The nanobody covers a mostly helical patch on the ribosomal processing cysteine protease Prp from Eubacteriales, along with neighbouring strands and loops. The patch is largely nonpolar, with acidic side chains around its edges.

Target sequence: MTTITYTEHDLVIDGHSGNPIVCTGISAISQMVANFVEERGWADVIVSDGHLEIRNVPDEHCGNALFQAMVIAFEDIAVQYPDCVKIVIE

Starting nanobody sequence: QVQLVESGGGLVQPGGSLRLSCAASGFTFEDYLMNWYRQVPGQGLEWVTSIYRYGLALYADSVKGRFTVSRDNPKSTVSLQMNSLKPEDTGVYYCMALDADDGLREHWGQGTQVTVSS

The two are predicted to dock like this:
């Protein structure tokens, strides 16, 4: 089970989904966004095995299309694979 | 044709409340991410809140705990309950719909004026 946890400023992705297709999709989307925001200094990124954090996203970027596209994609994956992915709001 | 019409703006004293509404037509409302933005005098366009298709709601720091966004998919409306209003909340509030299934196309309303003044 992969758990994707949102707050207003942080996104935490933790755990393995047990499905290679789902793992690949989450990894591709999350790594693309993480690399983009870290390179520009928009957020802090912490990576370890089975774990990704995007932290301290300012309000001016929480409403931007890149972040919203990522959230939309994770919603689509969670709806299609509900036994593999769980979205949590804190 | 996609249309968004905001309503509920007005003049209110500090500490007061307003409820904004955004009525949507011309599309399948439940497929859209809904946003509120505001244009504050002397500043750029500012993100206020988003409510995603399945109920995830996120808020800017300046409004968290005071504002509540909600959506009514059968009525094709999104609402913004604004409590404990401050002069800093004064601005033109815009509803924006983002099409999750069509290239993330943005559809903007005309805006509604909110004025918080004693």
């Amino acid at each position: 089970m992969t758990t994707i946890t949102y707050t207003e400023h942080d996104l935490v992705i933790d755990g393995h989904s047990g499905n290679p297709i789902v793992c690949t999709g989450i990894s591709a989307i999350s790594q693309m966004v993480a690399n983009f925001v870290e390179e520009r200094g928009w957020a802090d990124v912490i990576v370890s095995d089975g774990h990704l954090e995007i932290r301290n996203v300012p309000d001016e970027h929480c409403g931007n299309a890149l972040f919203q596209a990522m959230v939309i994609a994770f919603e689509d994956i969670a709806v299609q694979y509900p036994d593999c992915v769980k979205i949590v709001i804190e | 044709q996609v249309q968004l019409v905001e309503s509920g703006g007005g003049l209110v004293q500090p500490g007061g409340s307003l409820r904004l509404s955004c009525a949507a037509s011309g599309f399948t409302f439940e497929d859209y991410l809904m946003n509120w933005y505001r244009q504050v005098p002397g500043q750029g366009l500012e993100w206020v809140t988003s409510i995603y298709r399945y109920g995830l709601a996120l808020y800017a720091d300046s409004v968290k705990g005071r504002f509540t966004v909600s959506r009514d998919n059968p009525k094709s409306t999104v609402s913004l309950q604004m409590n404990s209003l401050k002069p800093e909340d004064t601005g033109v509030y815009y509803c924006m719909a983002l099409d999750a299934d069509d290239g993330l196309r943005e559809h903007w309303g005309q805006g509604t004026q909110v004025t918080v003044s004693s």

Numbering runs sequentially along each chain, without an antibody numbering scheme. The target's helical surface includes Gln68, Ala69, Val71, Ile72, Glu75, Asp76 and Val79, with strand residues Tyr6 and Ile89 alongside. The binder initially covers it with CDR2 and parts of CDR1 and CDR3, while its framework meets the loops around target Glu8 and Gly63. All structures and effects on binding here come from a prediction model, so treat them as plausible guesses rather than measurements.

Each design is compared with the working design, meaning the best so far, and every swap is on the binder.

## Design 1: L104K

Leu104 in CDR3 rests against the target's Ala69. With lysine here, the predicted effect is negative. Lys104 finds no lasting partner, and binder Leu33 and Ala60 lose contacts too. A charged side chain probably suits this nonpolar stretch of helix poorly, so leucine stays.

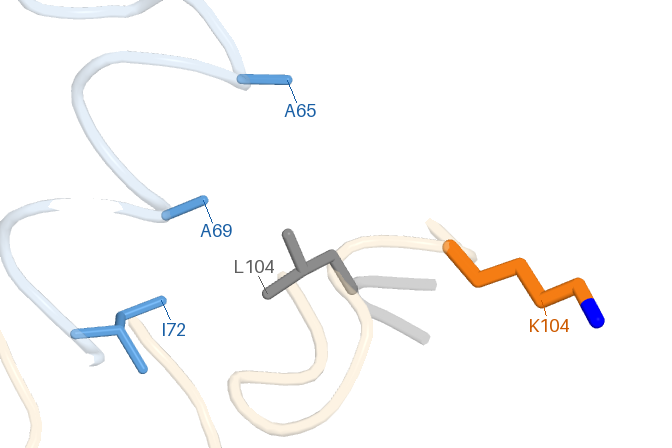
L104K near target Ala65, Ala69 and Ile72, with the old side chain gray, the new one orange and target residues blue. In every panel, a dashed line is a polar contact in that particular model; the text counts only contacts that most of the models share.

## Design 2: R53H and L56R

In CDR2, Arg53 forms salt bridges with target Glu75 and Asp76 and hydrogen-bonds to the backbone of Ile72, while Leu56 lies against Tyr6 and Ile89. The pair is predicted to be severely damaging and is dropped. The model cannot place this binder reliably. Losing the salt bridges or pushing a charge into a hydrophobic spot could each be responsible.

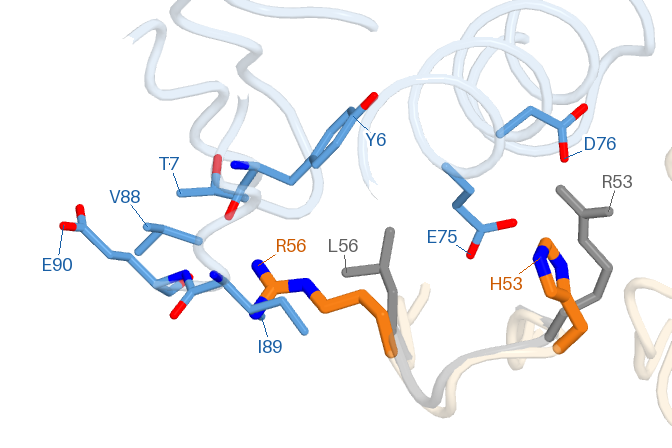
R53H and L56R overlaid on the earlier design's pose, near target Tyr6, Glu75, Asp76 and Ile89.

## Design 3: L58M and Y59F

Both CDR2 residues are peripheral: Leu58 grazes target Thr7 and Glu8, and Tyr59 grazes Glu8 and Asp59. The swaps are predicted to be tolerated, with no real gain, and neither is kept. Met58 reaches target Tyr6 and Phe67, while Phe59 only brushes Asp59. The tyrosine hydroxyl seems to contribute little.

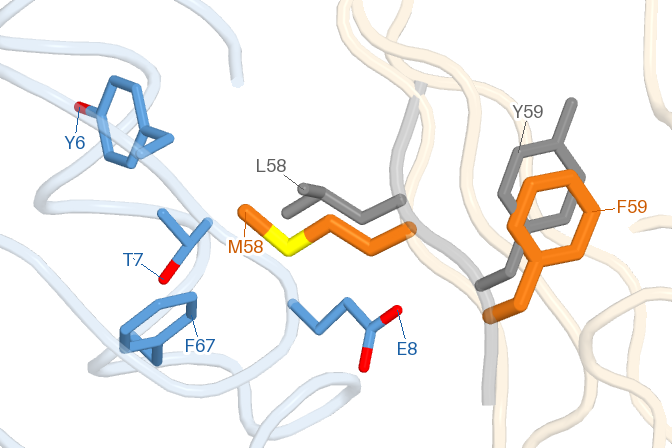
L58M and Y59F with target Tyr6, Thr7, Glu8 and Phe67.

## Design 4: L58M

Here methionine alone replaces Leu58, which skims the target's Thr7 and Glu8. The predicted effect is neutral, so leucine remains. Met58 again meets target Tyr6, but one flexible hydrophobic side chain apparently does about as well as the other.

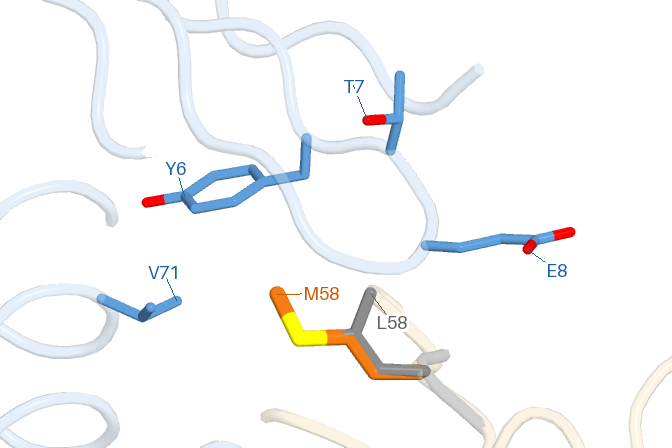
L58M beside target Tyr6, Thr7, Glu8 and Val71.

## Design 5: L33F

Leu33 in CDR1 sits against Gln68 and Ile72 on the target helix. Phenylalanine is predicted to be damaging and is not retained. The ring touches target Val71, Ile72 and Glu75, but binder Tyr52 loses Gln68 and Ile72, and Trp47 loses Asp59. The extra bulk probably crowds Tyr52 out of its place.

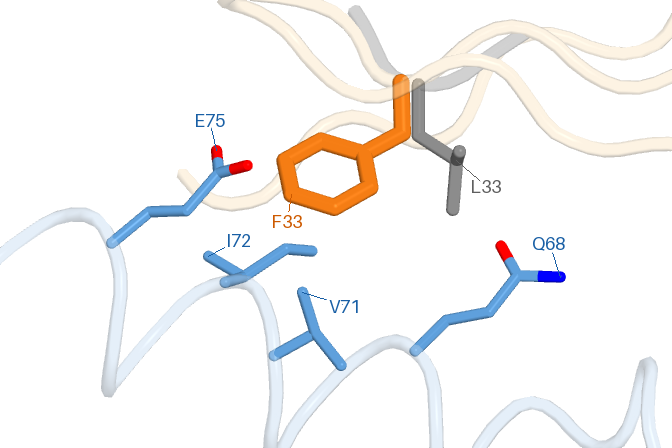
L33F with target Gln68, Val71, Ile72 and Glu75.

## Design 6: L104V

Valine shortens the CDR3 leucine that touches target Ala69. This swap is predicted to be tolerated, leaving the working design as it is. Val104 makes no persistent contact, so the Ala69 contact looks dispensable. That suggests the trouble with lysine comes from its charge or length.

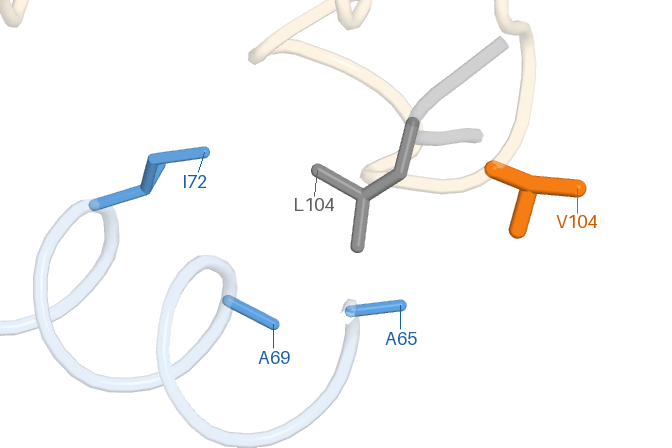
L104V near target Ala65, Ala69 and Ile72.

## Design 7: L33D and A57F

Leu33 contacts target Gln68 and Ile72, whereas Ala57 in CDR2 only just reaches Ile89. The predicted effect of the two swaps is strongly negative, and both are discarded. Asp33 still touches Ile72 but brings a negative charge near target Glu75, and Phe57 remains marginal. Binder Ser50 and Arg53 each lose a hydrogen bond. Repulsion is a plausible cause, though the phenylalanine may share the blame.

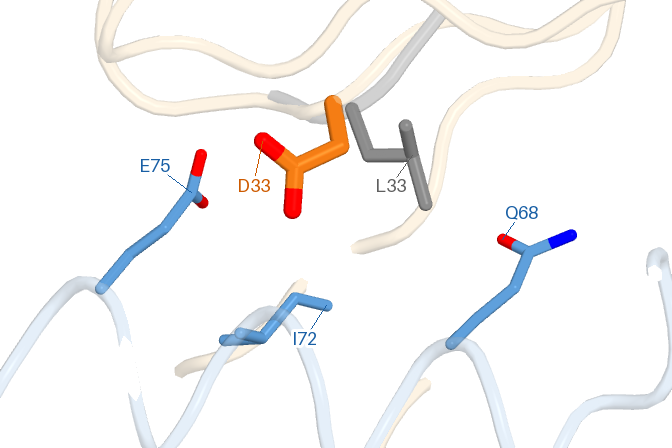
L33D with target Gln68, Ile72 and Glu75.

## Design 8: R53L and A100V

Arg53 bonds to target Glu75, Asp76 and the Ile72 backbone, and Ala100 in CDR3 touches Ile72. Together the swaps are predicted to be damaging, so neither carries forward. Leu53 lies against Ile72, Val100 meets Ala69, and binder Leu104 picks up Ala65. These nonpolar contacts may not repay the lost polar bonds, but the two swaps cannot be judged separately.

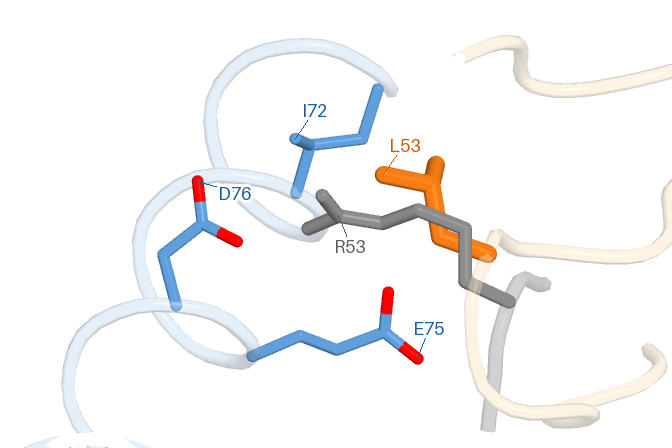
R53L with target Ile72, Glu75 and Asp76.

## Design 9: L33R

Arginine replaces the leucine facing target Gln68 and Ile72. The predicted effect is sharply negative, and the swap is dropped. No dependable binding arrangement emerges, leaving no contacts to inspect. A long, charged side chain probably cannot be accommodated this close to the helix, even with acidic residues nearby.

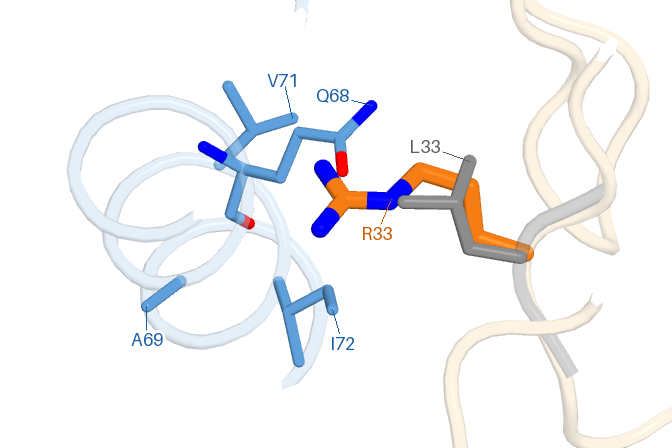
L33R overlaid on the earlier design's pose, near target Gln68, Ala69, Val71 and Ile72.

## Design 10: L33V and L56T

Two leucines shrink: Leu33, against target Gln68 and Ile72, and Leu56, against Tyr6 and Ile89. The combination is predicted to be advantageous and becomes the working design.

Val33 keeps Ile72, and Thr56 keeps Ile89 while hydrogen-bonding to target Glu75 through both its side chain and its backbone. The backbones of binder Arg53, Tyr54 and Gly55 now bond to Glu75 as well, although Arg53 gives up its salt bridge there and its bond to Ile72. A loop wrapping its backbone NH groups around a carboxylate is a familiar way to bind an acid. That likely explains the gain, though neither swap can claim it alone.

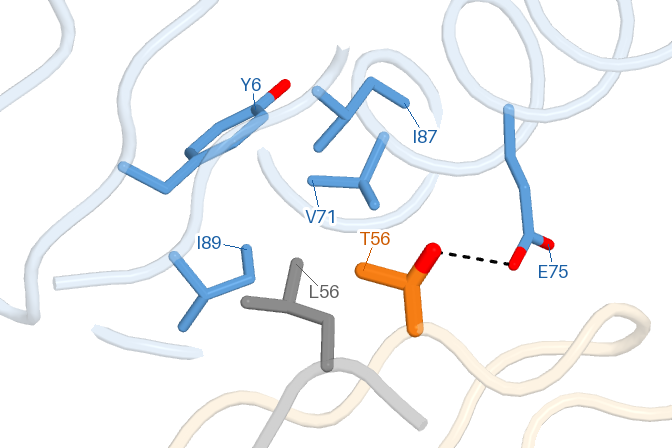
L56T with target Tyr6, Val71, Glu75, Ile87 and Ile89.

## Design 11: A57I

Ala57 makes only glancing contact with the target's Ile89. For isoleucine the predicted effect is positive, and the swap joins the working design. Ile57 itself stays at the fringe, but binder Thr56 gains contact with Tyr6 and Val71, and Tyr52 gains a hydrogen bond to Gln68. The benefit seems indirect, perhaps because a beta-branched residue steadies CDR2.

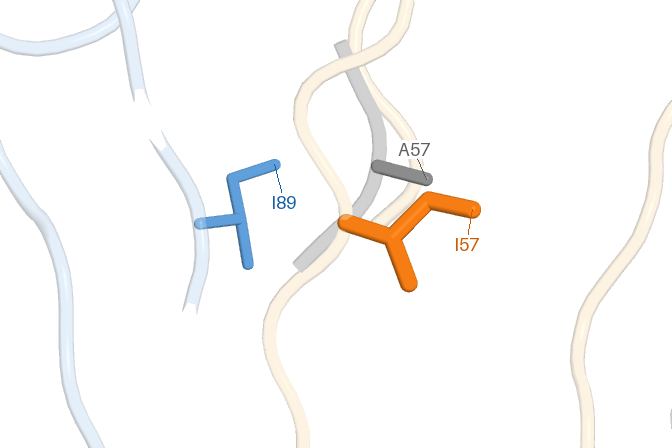
A57I beside target Ile89.

## Design 12: Y52W

Tyr52 in CDR2 lies across target Gln68, Val71 and Ile72 and hydrogen-bonds to Gln68. Tryptophan is predicted to be very damaging, so tyrosine stays. Trp52 touches the same residues without the hydrogen bond, and the backbones of binder residues 53 to 55 let go of Glu75. Salt bridges gained by binder Arg53 and Lys64 do not compensate. The larger ring probably pries the loop away from the acid.

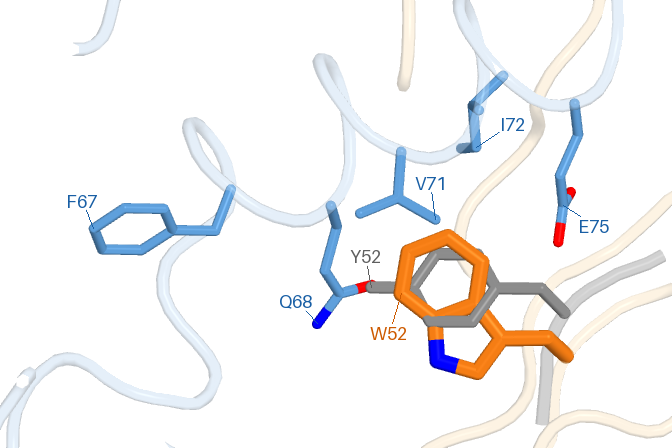
Y52W with target Phe67, Gln68, Val71, Ile72 and Glu75.

## Design 13: Y54W and T56I

Tyr54 covers target Glu75 and Val79, and Thr56 touches Tyr6, Val71, Glu75 and Ile89. Both bond to Glu75 through the backbone, and Thr56 also uses its hydroxyl. The predicted effect is negative, and the pair is set aside. Trp54 adds a hydrogen bond to Asp76 and Ile56 adds contact with Ile87, but the hydroxyl bond disappears and binder Leu58 loses Tyr6. The missing hydroxyl is a reasonable suspect, although tryptophan may also cost something.

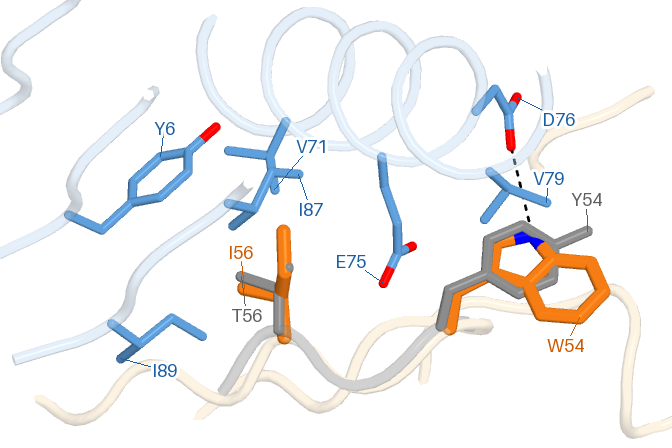
Y54W and T56I with target Tyr6, Glu75, Asp76, Val79, Ile87 and Ile89.

## Design 14: V33A

Val33 rests on the target's Ile72. Trimming it to alanine is predicted to be advantageous, and the working design takes it on. Ala33 merely brushes Gln68, and binder Ser50 and Tyr52 lose their hydrogen bonds to that residue. Meanwhile binder Trp47 and Asp61 engage target Glu8, and Leu58 reaches Ile89. A small residue here may let the whole binder settle better, which fits the poor showing of phenylalanine and arginine.

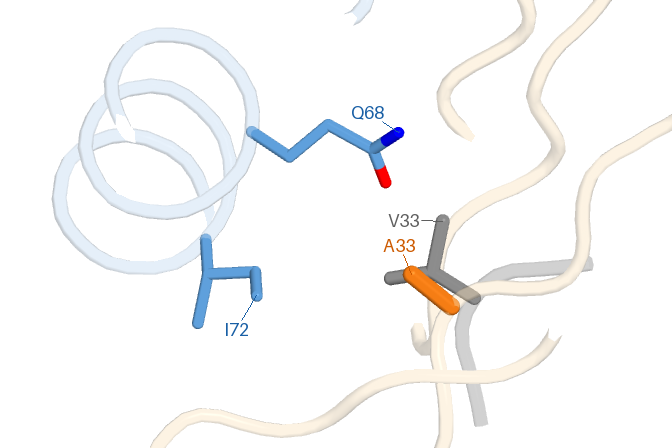
V33A with target Gln68 and Ile72.

## Design 15: Y54T

Tyr54 lays its ring over target Glu75 and Val79 while its backbone bonds to Glu75. With threonine, the predicted effect is heavily negative, and tyrosine is retained. Thr54 touches and hydrogen-bonds to Glu75 but no longer reaches Val79, and the backbone bonds from binder positions 54 to 56 are lost. The ring likely helps hold the loop in position around the acid.

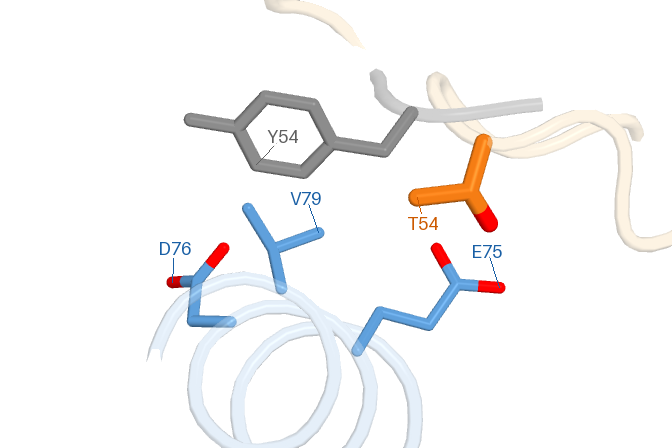
Y54T with target Glu75, Asp76 and Val79.

## Design 16: Y52L

Tyr52 now contacts target Gln68, Val71 and Ile72 without a hydrogen bond. Leucine is predicted to be highly damaging and is rejected. Leu52 misses Val71, and the binder sits differently, with framework Tyr37 and Trp47 leaving target Gly63 for nearby residues. Since larger and smaller replacements both fare badly, tyrosine's particular size and shape appear to matter.

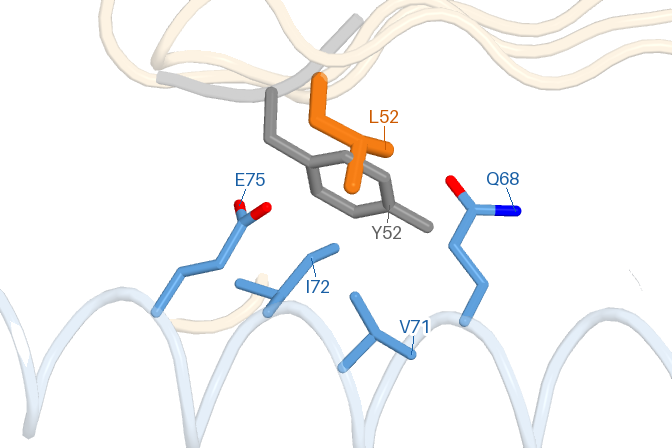
Y52L with target Gln68, Val71, Ile72 and Glu75.

## Design 17: S50T

Ser50 in CDR2 is at this point only lightly in touch with target Gln68. Threonine is predicted to be tolerated but brings no advantage, so serine stays. Thr50 makes the same faint contact, suggesting there is room for a methyl group but little for it to do.

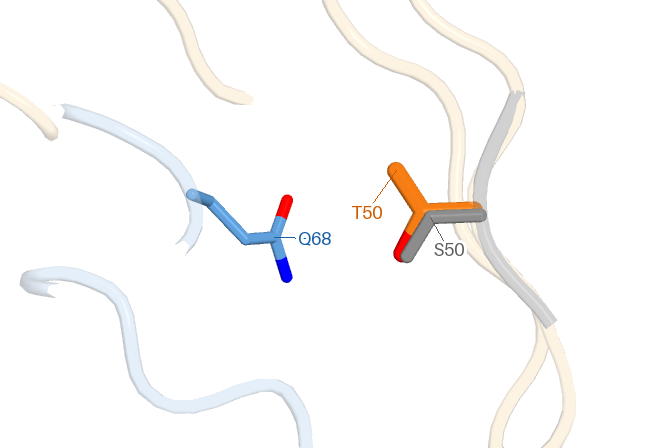
S50T beside target Gln68.

## Design 18: E106V

Glu106 in CDR3 skims the target's Ala65. The predicted effect of valine is negative, and it is not adopted. Val106 has no consistent target contact, while binder Arg53 gains a salt bridge to Asp76 and Ala100 touches Ile72. The contacts do not explain this result.

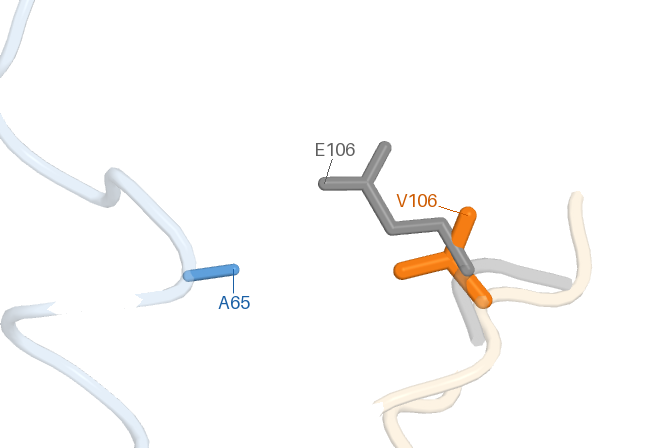
E106V near target Ala65.

## What this target wants

The best design overall is design 14, which carries L33A, L56T and A57I. It is predicted to bind far better than the starting nanobody, and its interface is modelled with confidence.

Final sequence: QVQLVESGGGLVQPGGSLRLSCAASGFTFEDYAMNWYRQVPGQGLEWVTSIYRYGTILYADSVKGRFTVSRDNPKSTVSLQMNSLKPEDTGVYYCMALDADDGLREHWGQGTQVTVSS

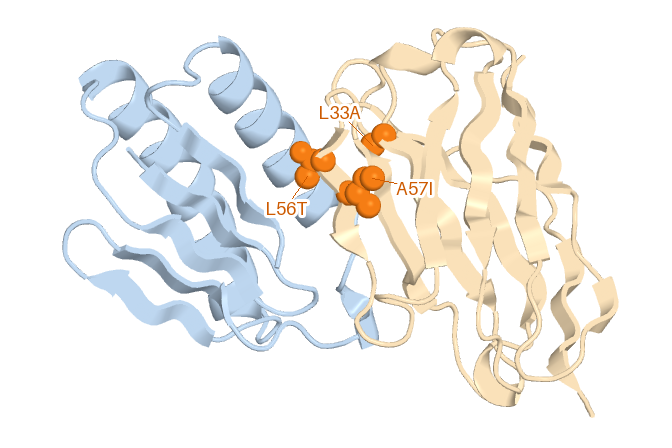
The whole final complex, with the target pale blue, the binder pale orange and side chains that differ from the start shown as orange spheres.

The predictions favor a CDR2 that cradles target Glu75 with the backbone of binder Tyr54, Gly55 and Thr56, plus the threonine hydroxyl. Tyrosine is preferred at binder position 52, across Gln68, Val71 and Ile72, and at 54, over Glu75 and Val79. Binder position 33 does best with something small and uncharged, and isoleucine beats alanine at 57.

Around that core, binder Leu58 covers Tyr6 and Ile89, Asn35 bonds to Gln68, and Leu98 and Leu104 cover Ala65, Gln68 and Ala69. Framework Tyr37, Trp47, Asp61 and Lys64 meet the target's loops, although these positions go untested. Conservative swaps at binder positions 50, 58, 59 and 104 make little predicted difference.

The predictions argue against bulk or charge at binder position 33, lysine at 104, valine at 106, resizing Tyr52 and shrinking Tyr54. Above all, they favor keeping the loop's hold on Glu75, since extra contacts elsewhere do not make up for loosening it.